The surface this binder covers begins on the first helix of the target, a DNA-binding helix-turn-helix protein. That helix offers a greasy stripe of phenylalanines and valines. Beyond it lie an acidic patch, a short polar loop, and a helix with exposed serines, a tyrosine and basic residues. Against all this sits an 88-residue minibinder made of helices.

Target sequence: MHVRKFFKFVYHTINAVTFGGASMTEAELIIDRLYSLMRERNLTVNRLATLANITPSSLSSLIYRKSVPRVDMLHALCSALGITVHDFFDFPPYNEVEK

Starting binder: HLSPKERKKALEKILEAMMKDLGKKVARLQRLNKKVMEIRKMGAENPEALSDKTIMRYLRLSQQVRKALKEVISDYRDAQNVFAEIQQ

Computed backbone of the complex, before any changes:
Amino acid sequence: MHVRKFFKFVYHTINAVTFGGASMTEAELIIDRLYSLMRERNLTVNRLATLANITPSSLSSLIYRKSVPRVDMLHALCSALGITVHDFFDFPPYNEVEK
Amino acid sequence: HLSPKERKKALEKILEAMMKDLGKKVARLQRLNKKVMEIRKMGAENPEALSDKTIMRYLRLSQQVRKALKEVISDYRDAQNVFAEIQQ
Repeated sequence: MHVRKFFKFVYHTINAVTFGGASMTEAELIIDRLYSLMRERNLTVNRLATLANITPSSLSSLIYRKSVPRVDMLHALCSALGITVHDFFDFPPYNEVEK
Repeated sequence: HLSPKERKKALEKILEAMMKDLGKKVARLQRLNKKVMEIRKMGAENPEALSDKTIMRYLRLSQQVRKALKEVISDYRDAQNVFAEIQQ
């Protein structure tokens, strides 16, 4: 087995997946948090959008395009989830101060 | 008590096992990522056509890809460390 060739293959795979959108960007962190909260509440995208009084396509587009929501949309989503914006961000790295 | 030569052989055996396992994880990561990218292509072609069920599947798969990627990065780093030790 060619160790250096294998490592090159793994490195290229990591980069391809990362730059294909799987990195932990701000948008990915927020969307991942949103999904976790929806799963706890057994909510679909359409149902959450209805509760937040936004169009399902607006929420789907945010998720699908990996957009960072503006504060007004985030507040509406949090209100629909029954939590505060503070509670929404109660997860790393947003609940920590970097050393 | 292993001699330096015996220790190197043991590390090479460990590295080979690590690379085999990492290869399986990379293959799984690639399969998951392909599924995510297929849904993204469908959404780019027609954003209004994606069903609620498809979007929820996309969210689940995207989370699985991120988790699988973290595991691959961690195992890759560990395998590199073992390889560096063999080279000393």

Structures and outcomes alike in these pages come from calculation; no binding has been measured.

In the starting model, the binder's first long helix lays L15, M19, L22 and V26 along the target's V3, F6, F9 and V10. Its second long helix brings L69, I73, Y76 and F83 to the other side of the same target helix, around F7 and I14. Nearer the polar end, binder D52, I55, M56, Y58 and R66 meet target residues from M24 to Y64. Each trial changes the template, the best design so far, and is compared with it.

Trial 1 is D to K at position 52, at the start of the binder's second long helix. D52 hydrogen-bonds to target T44 and to the backbone of V45 and N46. The mutation is computed to be unfavorable, and the template stays. K52 keeps only a slight touch on N46. Probably a positive side chain cannot replace the hydrogen bonds that the acid makes here.

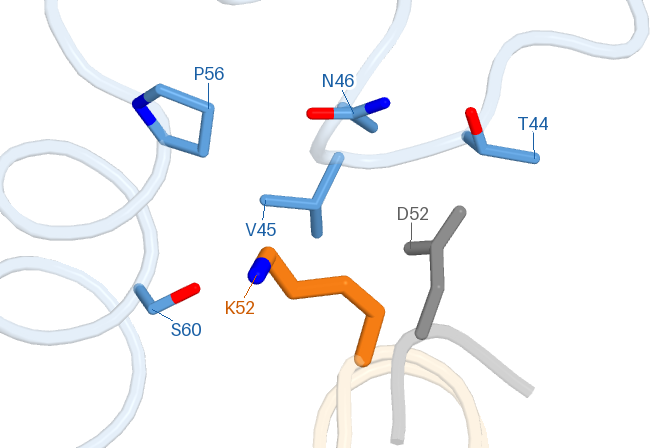
D52K on the binder, with the old side chain gray, the new one orange, and target residues T44, V45, N46, P56 and S60 blue. Here and below, any dashes link polar atoms that lie close in one sampled model; the discussion ignores those that don't recur across predictions.

Trial 2 returns to the same aspartate with D to L at position 52, swapping charge for grease. Computed binding goes down by a large margin, so D52 remains. L52 turns to target Y35, the hydrogen bonds to the T44–N46 stretch are gone, and neighboring I55 and M56 lose contacts too. A nonpolar side chain likely leaves this polar stretch unsatisfied.

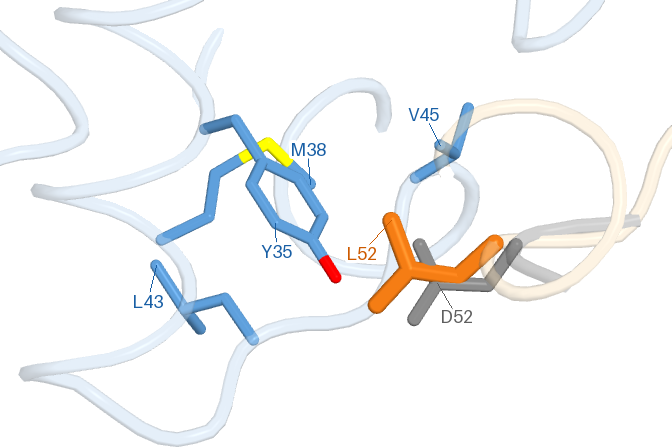
D52L, with the old binder laid onto the new pose, beside target residues Y35, M38, L43 and V45.

Trial 3 pairs E to A at position 48 with R to A at position 66. E48, in the binder's loop, only grazes target S57; R66, on the second long helix, packs on M24 and forms a salt bridge with D32. The pair ranks lower, and neither mutation is kept. A66 still rests on M24 but has no charge to offer D32, which is the likelier cost, though the two changes are not separated.

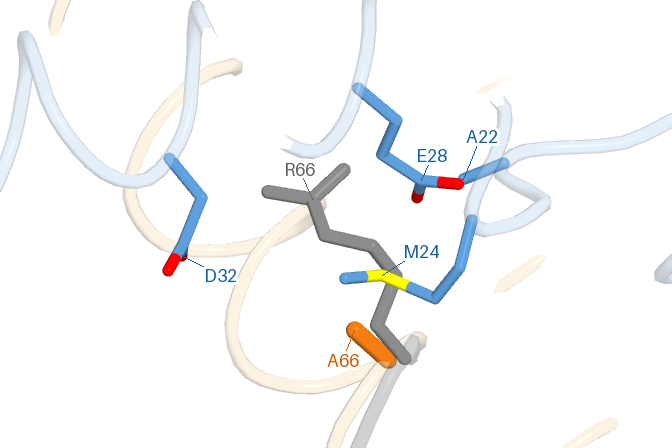
R66A on the binder, facing target residues A22, M24, E28 and D32.

Trial 4 combines I to R at position 55 with Y to H at position 76. I55 packs on target V45, while Y76 lies among F7, V10, Y11 and I14. The double mutant is predicted to bind more weakly, and the template is unchanged. R55 adds hydrogen bonds to N46 and S60, and H76 gains one to the backbone of F7 while keeping its neighbors. The new bonds evidently do not compensate; a more polar ring in a greasy pocket may be part of the reason.

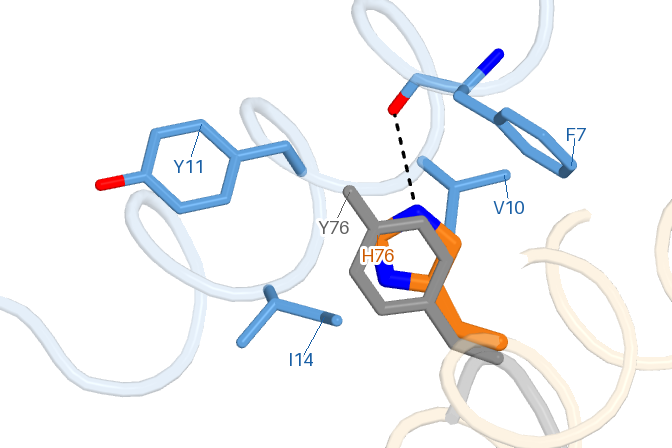
Y76H on the binder, among target residues F7, V10, Y11 and I14.

Trial 5 tests R to Q at position 66 alone, again where the arginine packs on M24 and pairs with D32. It underperforms the template in silico, so R66 stays. Q66 keeps M24 and hydrogen-bonds to the backbone of A22, but the salt bridge is lost. Glutamine is polar yet uncharged, which suggests that the charge itself matters beside D32.

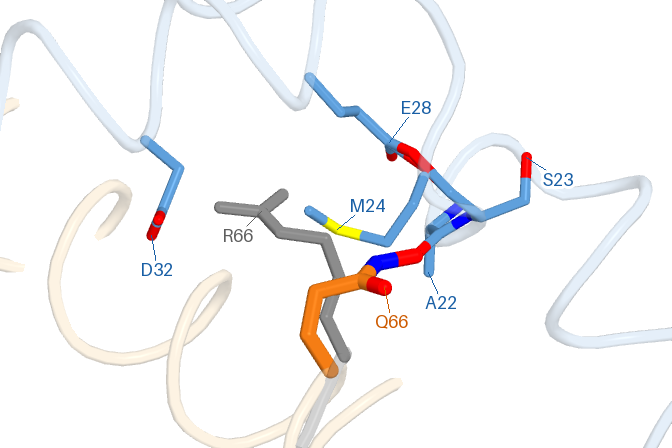
R66Q on the binder, near target residues A22, S23, M24, E28 and D32.

Trial 6 joins K to A at position 24 with A to T at position 44. K24 has no steady contact with the target; A44, late in the first long helix, just brushes Y64. The pair ranks higher, and both mutations enter the template. A24 still touches nothing, while T44 packs on target R65 and its backbone hydrogen-bonds to that residue. The larger side chain at 44 plausibly helps, but the share owed to K24A is unknown.

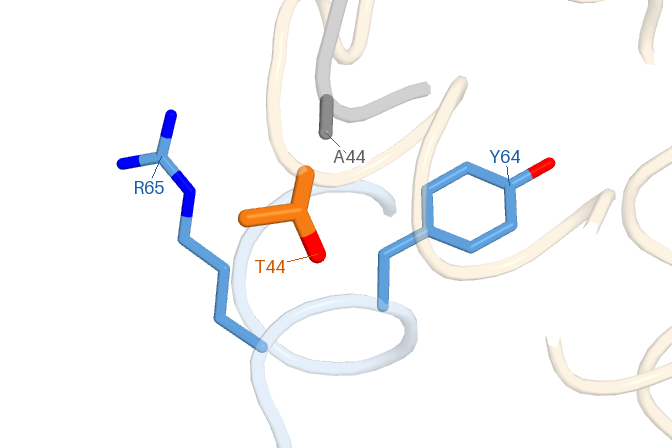
A44T on the binder, next to target residues Y64 and R65.

Trial 7 makes two tyrosines: P to Y at position 47 and M to Y at position 56. P47 packs on target S61 and hydrogen-bonds to S60 through its backbone; M56 reaches Y35, M38 and T44. Computed binding goes down, and both old residues stay. Y47 packs on S57 and S60, but Y56 holds only Y35, and T44 of the binder loses its backbone bond to R65. The bulky, rigid rings may fit this region less well than the residues they replace.

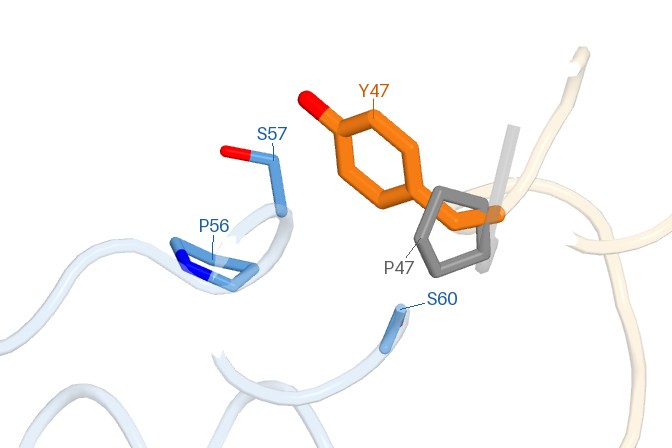
P47Y, with the old binder laid onto the new pose, near target residues P56, S57 and S60.

Trial 8 is Q to M at position 80, where the glutamine packs on target F7 near the far end of the second long helix. The computed result is essentially level, and Q80 is retained. M80 packs on the same phenylalanine. Both side chains are long enough to cover it, which may be why the exchange matters so little.

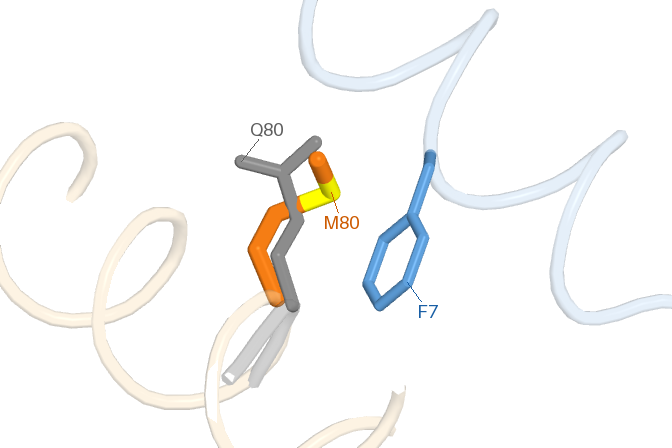
Q80M on the binder, against target residue F7.

Trial 9 is L to H at position 50, in the loop before the second long helix, where the leucine packs on target Y64. This one outperforms the template in silico, and H50 is carried forward. The histidine packs on Y64 as well, and farther off Q63 gains a hydrogen bond to target R39. An aromatic, more polar ring may suit the tyrosine better, although the local contact list barely changes.

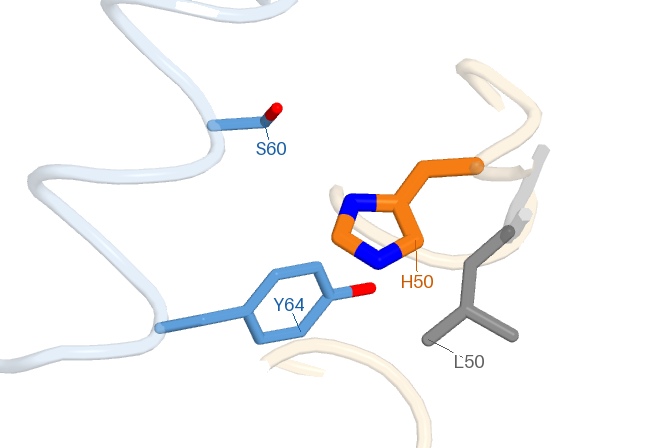
L50H on the binder, beside target residues S60 and Y64.

Trial 10 takes I to V at position 55 together with Y to K at position 58. In the current template I55 packs on V45, S60, I63 and Y64, and Y58 covers I63 and Y64. The pair is computed to be strongly unfavorable and is dropped. The binder settles differently on the target: V55 meets only Y35, K58 finds no steady partner, and T44 lets go of R65. Trading an aromatic for a charged chain beside I63 probably hurts, but the smaller valine may contribute.

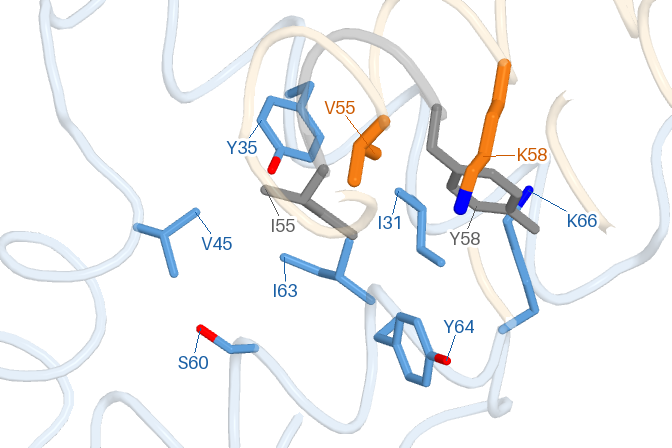
I55V and Y58K on the binder, with target residues I31, Y35, V45, S60, I63, Y64 and K66.

Trial 11 is Q to S at position 87, close to the binder's end, where the glutamine has only a glancing touch on target R4. Predicted binding holds steady, and the template keeps Q87. The shorter S87 reaches nothing on the target. With so little contact to lose, a flat result is unsurprising.

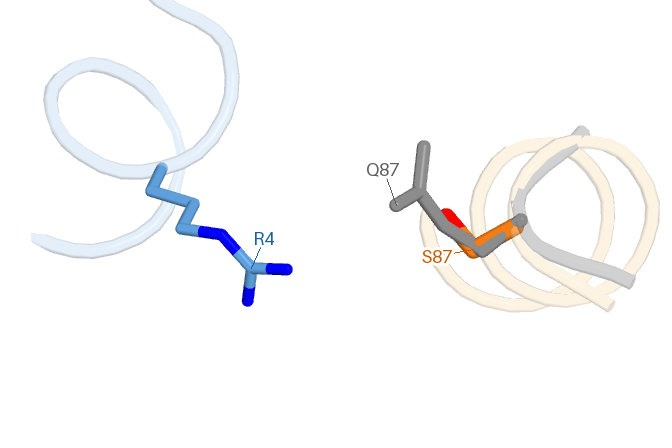
Q87S on the binder, near target residue R4.

Trial 12 is M to N at position 37, on the first long helix, where the methionine grazes G20 of the target. There is no real change in computed binding, so M37 stays. N37 makes no steady contact. The position seems to lie at the edge of the interface, where side-chain identity has little leverage.

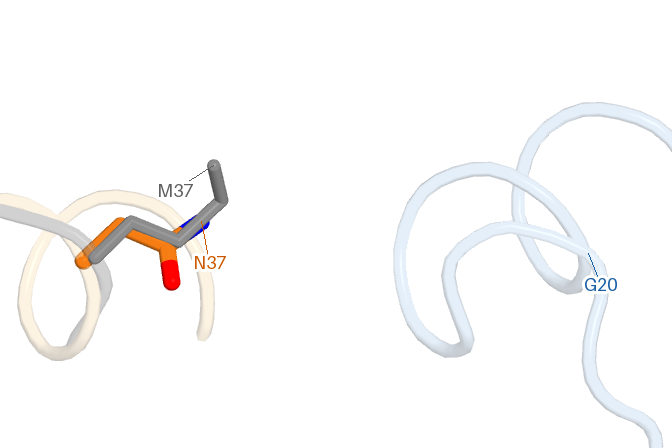
M37N on the binder, near target residue G20.

Trial 13 sets L to F at position 15 beside R to G at position 40. L15 packs on target V3; R40 lies along K66, a residue of its own charge. The double mutant comes out about even with the template, which is not replaced. F15 reaches F7 as well as V3, while G40 only brushes Y64. A gain at one site could be hiding a loss at the other, or both could be minor; the pair cannot tell.

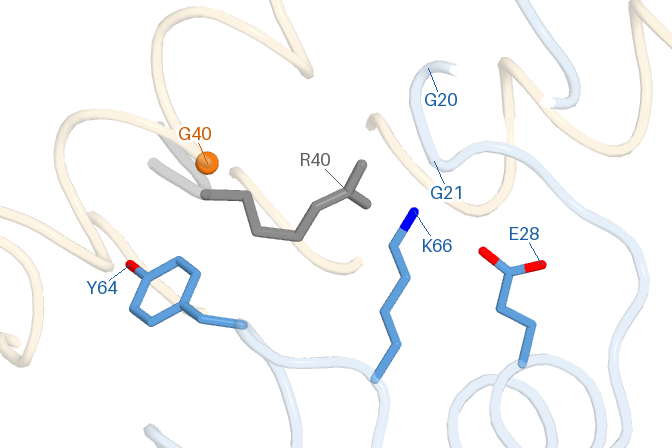
R40G on the binder, around target residues G20, G21, E28, Y64 and K66.

Trial 14 pairs M to I at position 56 with F to K at position 83. M56 packs on Y35, M38, T44 and V45, and F83 covers V3, R4 and F7. The pair is predicted to bind more tightly to nothing new of value: it ranks lower, and both old residues remain. I56 retains only Y35, and K83 retains V3 and F7 but not R4. Isoleucine is shorter than methionine, and lysine puts a charge where an aromatic ring lay; either could account for the drop.

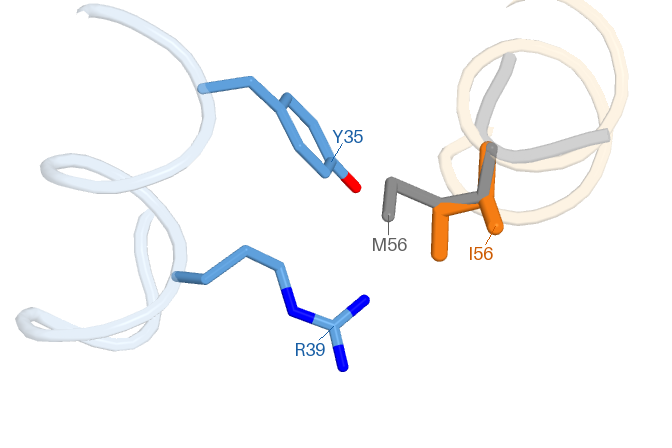
M56I, with the old binder laid onto the new pose, near target residues Y35 and R39.

Trial 15 is Q to R at position 63, on the second long helix, where the glutamine packs on Y35 and hydrogen-bonds to D32 and R39. The mutation is computed to be favorable, and R63 joins the template. It forms a salt bridge with D32, hydrogen-bonds to that residue's backbone and to S36, and still packs on Y35. Opposite charge at D32 likely outweighs the nearness of R39, which is also positive.

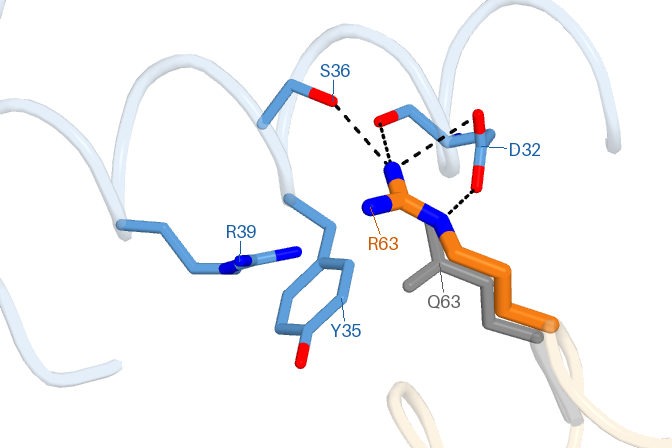
Q63R on the binder, among target residues D32, Y35, S36 and R39.

Trial 16 combines L to I at position 22 with T to Y at position 44. L22 packs on F6 and V10; T44 packs on R65 and bonds to it through its backbone. The double mutant ranks lower, and the template holds. I22 and Y44 keep all of those contacts, while R40 exchanges a hydrogen bond at the backbone of G20 for one at Y64. The contacts do not clearly explain the loss.

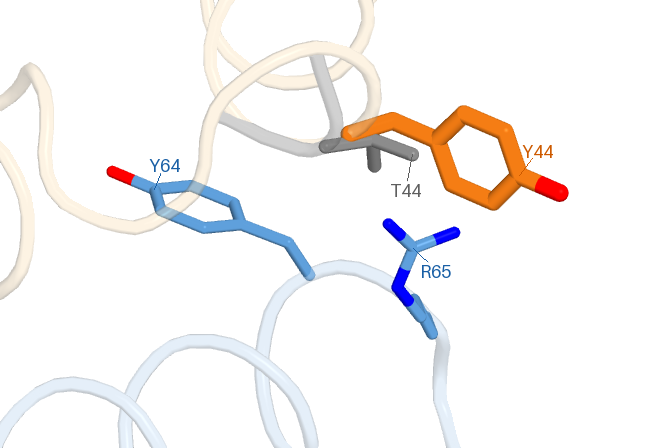
T44Y on the binder, with target residues Y64 and R65.

Trial 17 joins A to P at position 17 with H to L at position 50. A17 lies within the first long helix and has no steady target contact; H50 packs on Y64. Computed binding falls sharply, and neither mutation is accepted. L50 still packs on Y64, and I55 loses I63. Proline disfavors the middle of a helix, so A17P may damage the binder's own fold, though the return to leucine is not tested apart from it.

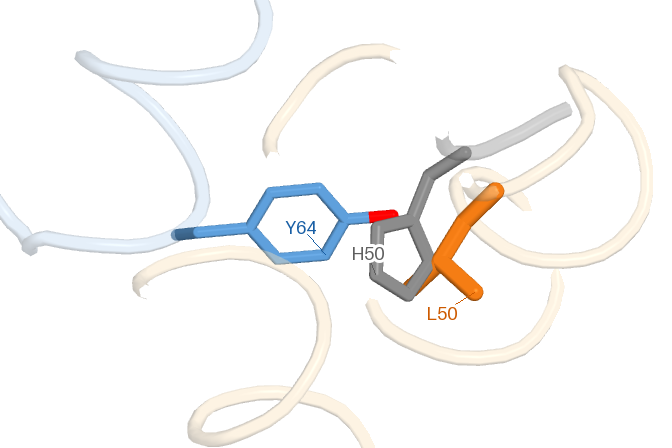
H50L on the binder, facing target residue Y64.

The overall best is therefore the template from trial 15. It carries K24A, A44T, L50H and Q63R, and is computed to be far more favorable than the starting design.

Final binder: HLSPKERKKALEKILEAMMKDLGAKVARLQRLNKKVMEIRKMGTENPEAHSDKTIMRYLRLSRQVRKALKEVISDYRDAQNVFAEIQQ

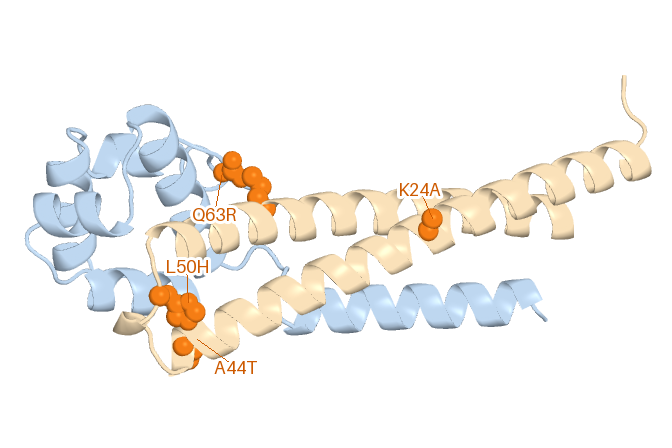
The whole final complex, target pale blue and binder pale orange, with the side chains that differ from the start shown as orange spheres.

What this target wants, as far as the predictions go, is a greasy center with well-placed charge at its edge. Binder L15, M19, L22, V26, L69, I73, Y76 and F83 line the target's first helix, and nonpolar or aromatic side chains suit it. Putting histidine at 76 or lysine at 83 appears in losing pairs, so caution there is reasonable but not proven.

The clearest single-mutation lessons concern charge. Position 52 favors aspartate, which hydrogen-bonds around T44, V45 and N46; lysine and leucine both rank lower. Position 66 favors arginine facing D32, since glutamine alone is unfavorable and alanine fails in a pair. Position 63 also favors arginine, which shares that acidic patch.

Around Y64, histidine at 50 is favored over leucine, and threonine at 44 arrives in a winning pair, while tyrosine there appears in a losing one. I55, M56 and Y58 bridge Y35, V45 and I63; every replacement tried at them sits in a losing pair, so keeping them is the safer choice. Positions 37, 80 and 87 tolerate the single changes tried. The predictions advise against removing the acid at 52 or the positive charge at 66, and give reason to be wary of proline within the first long helix.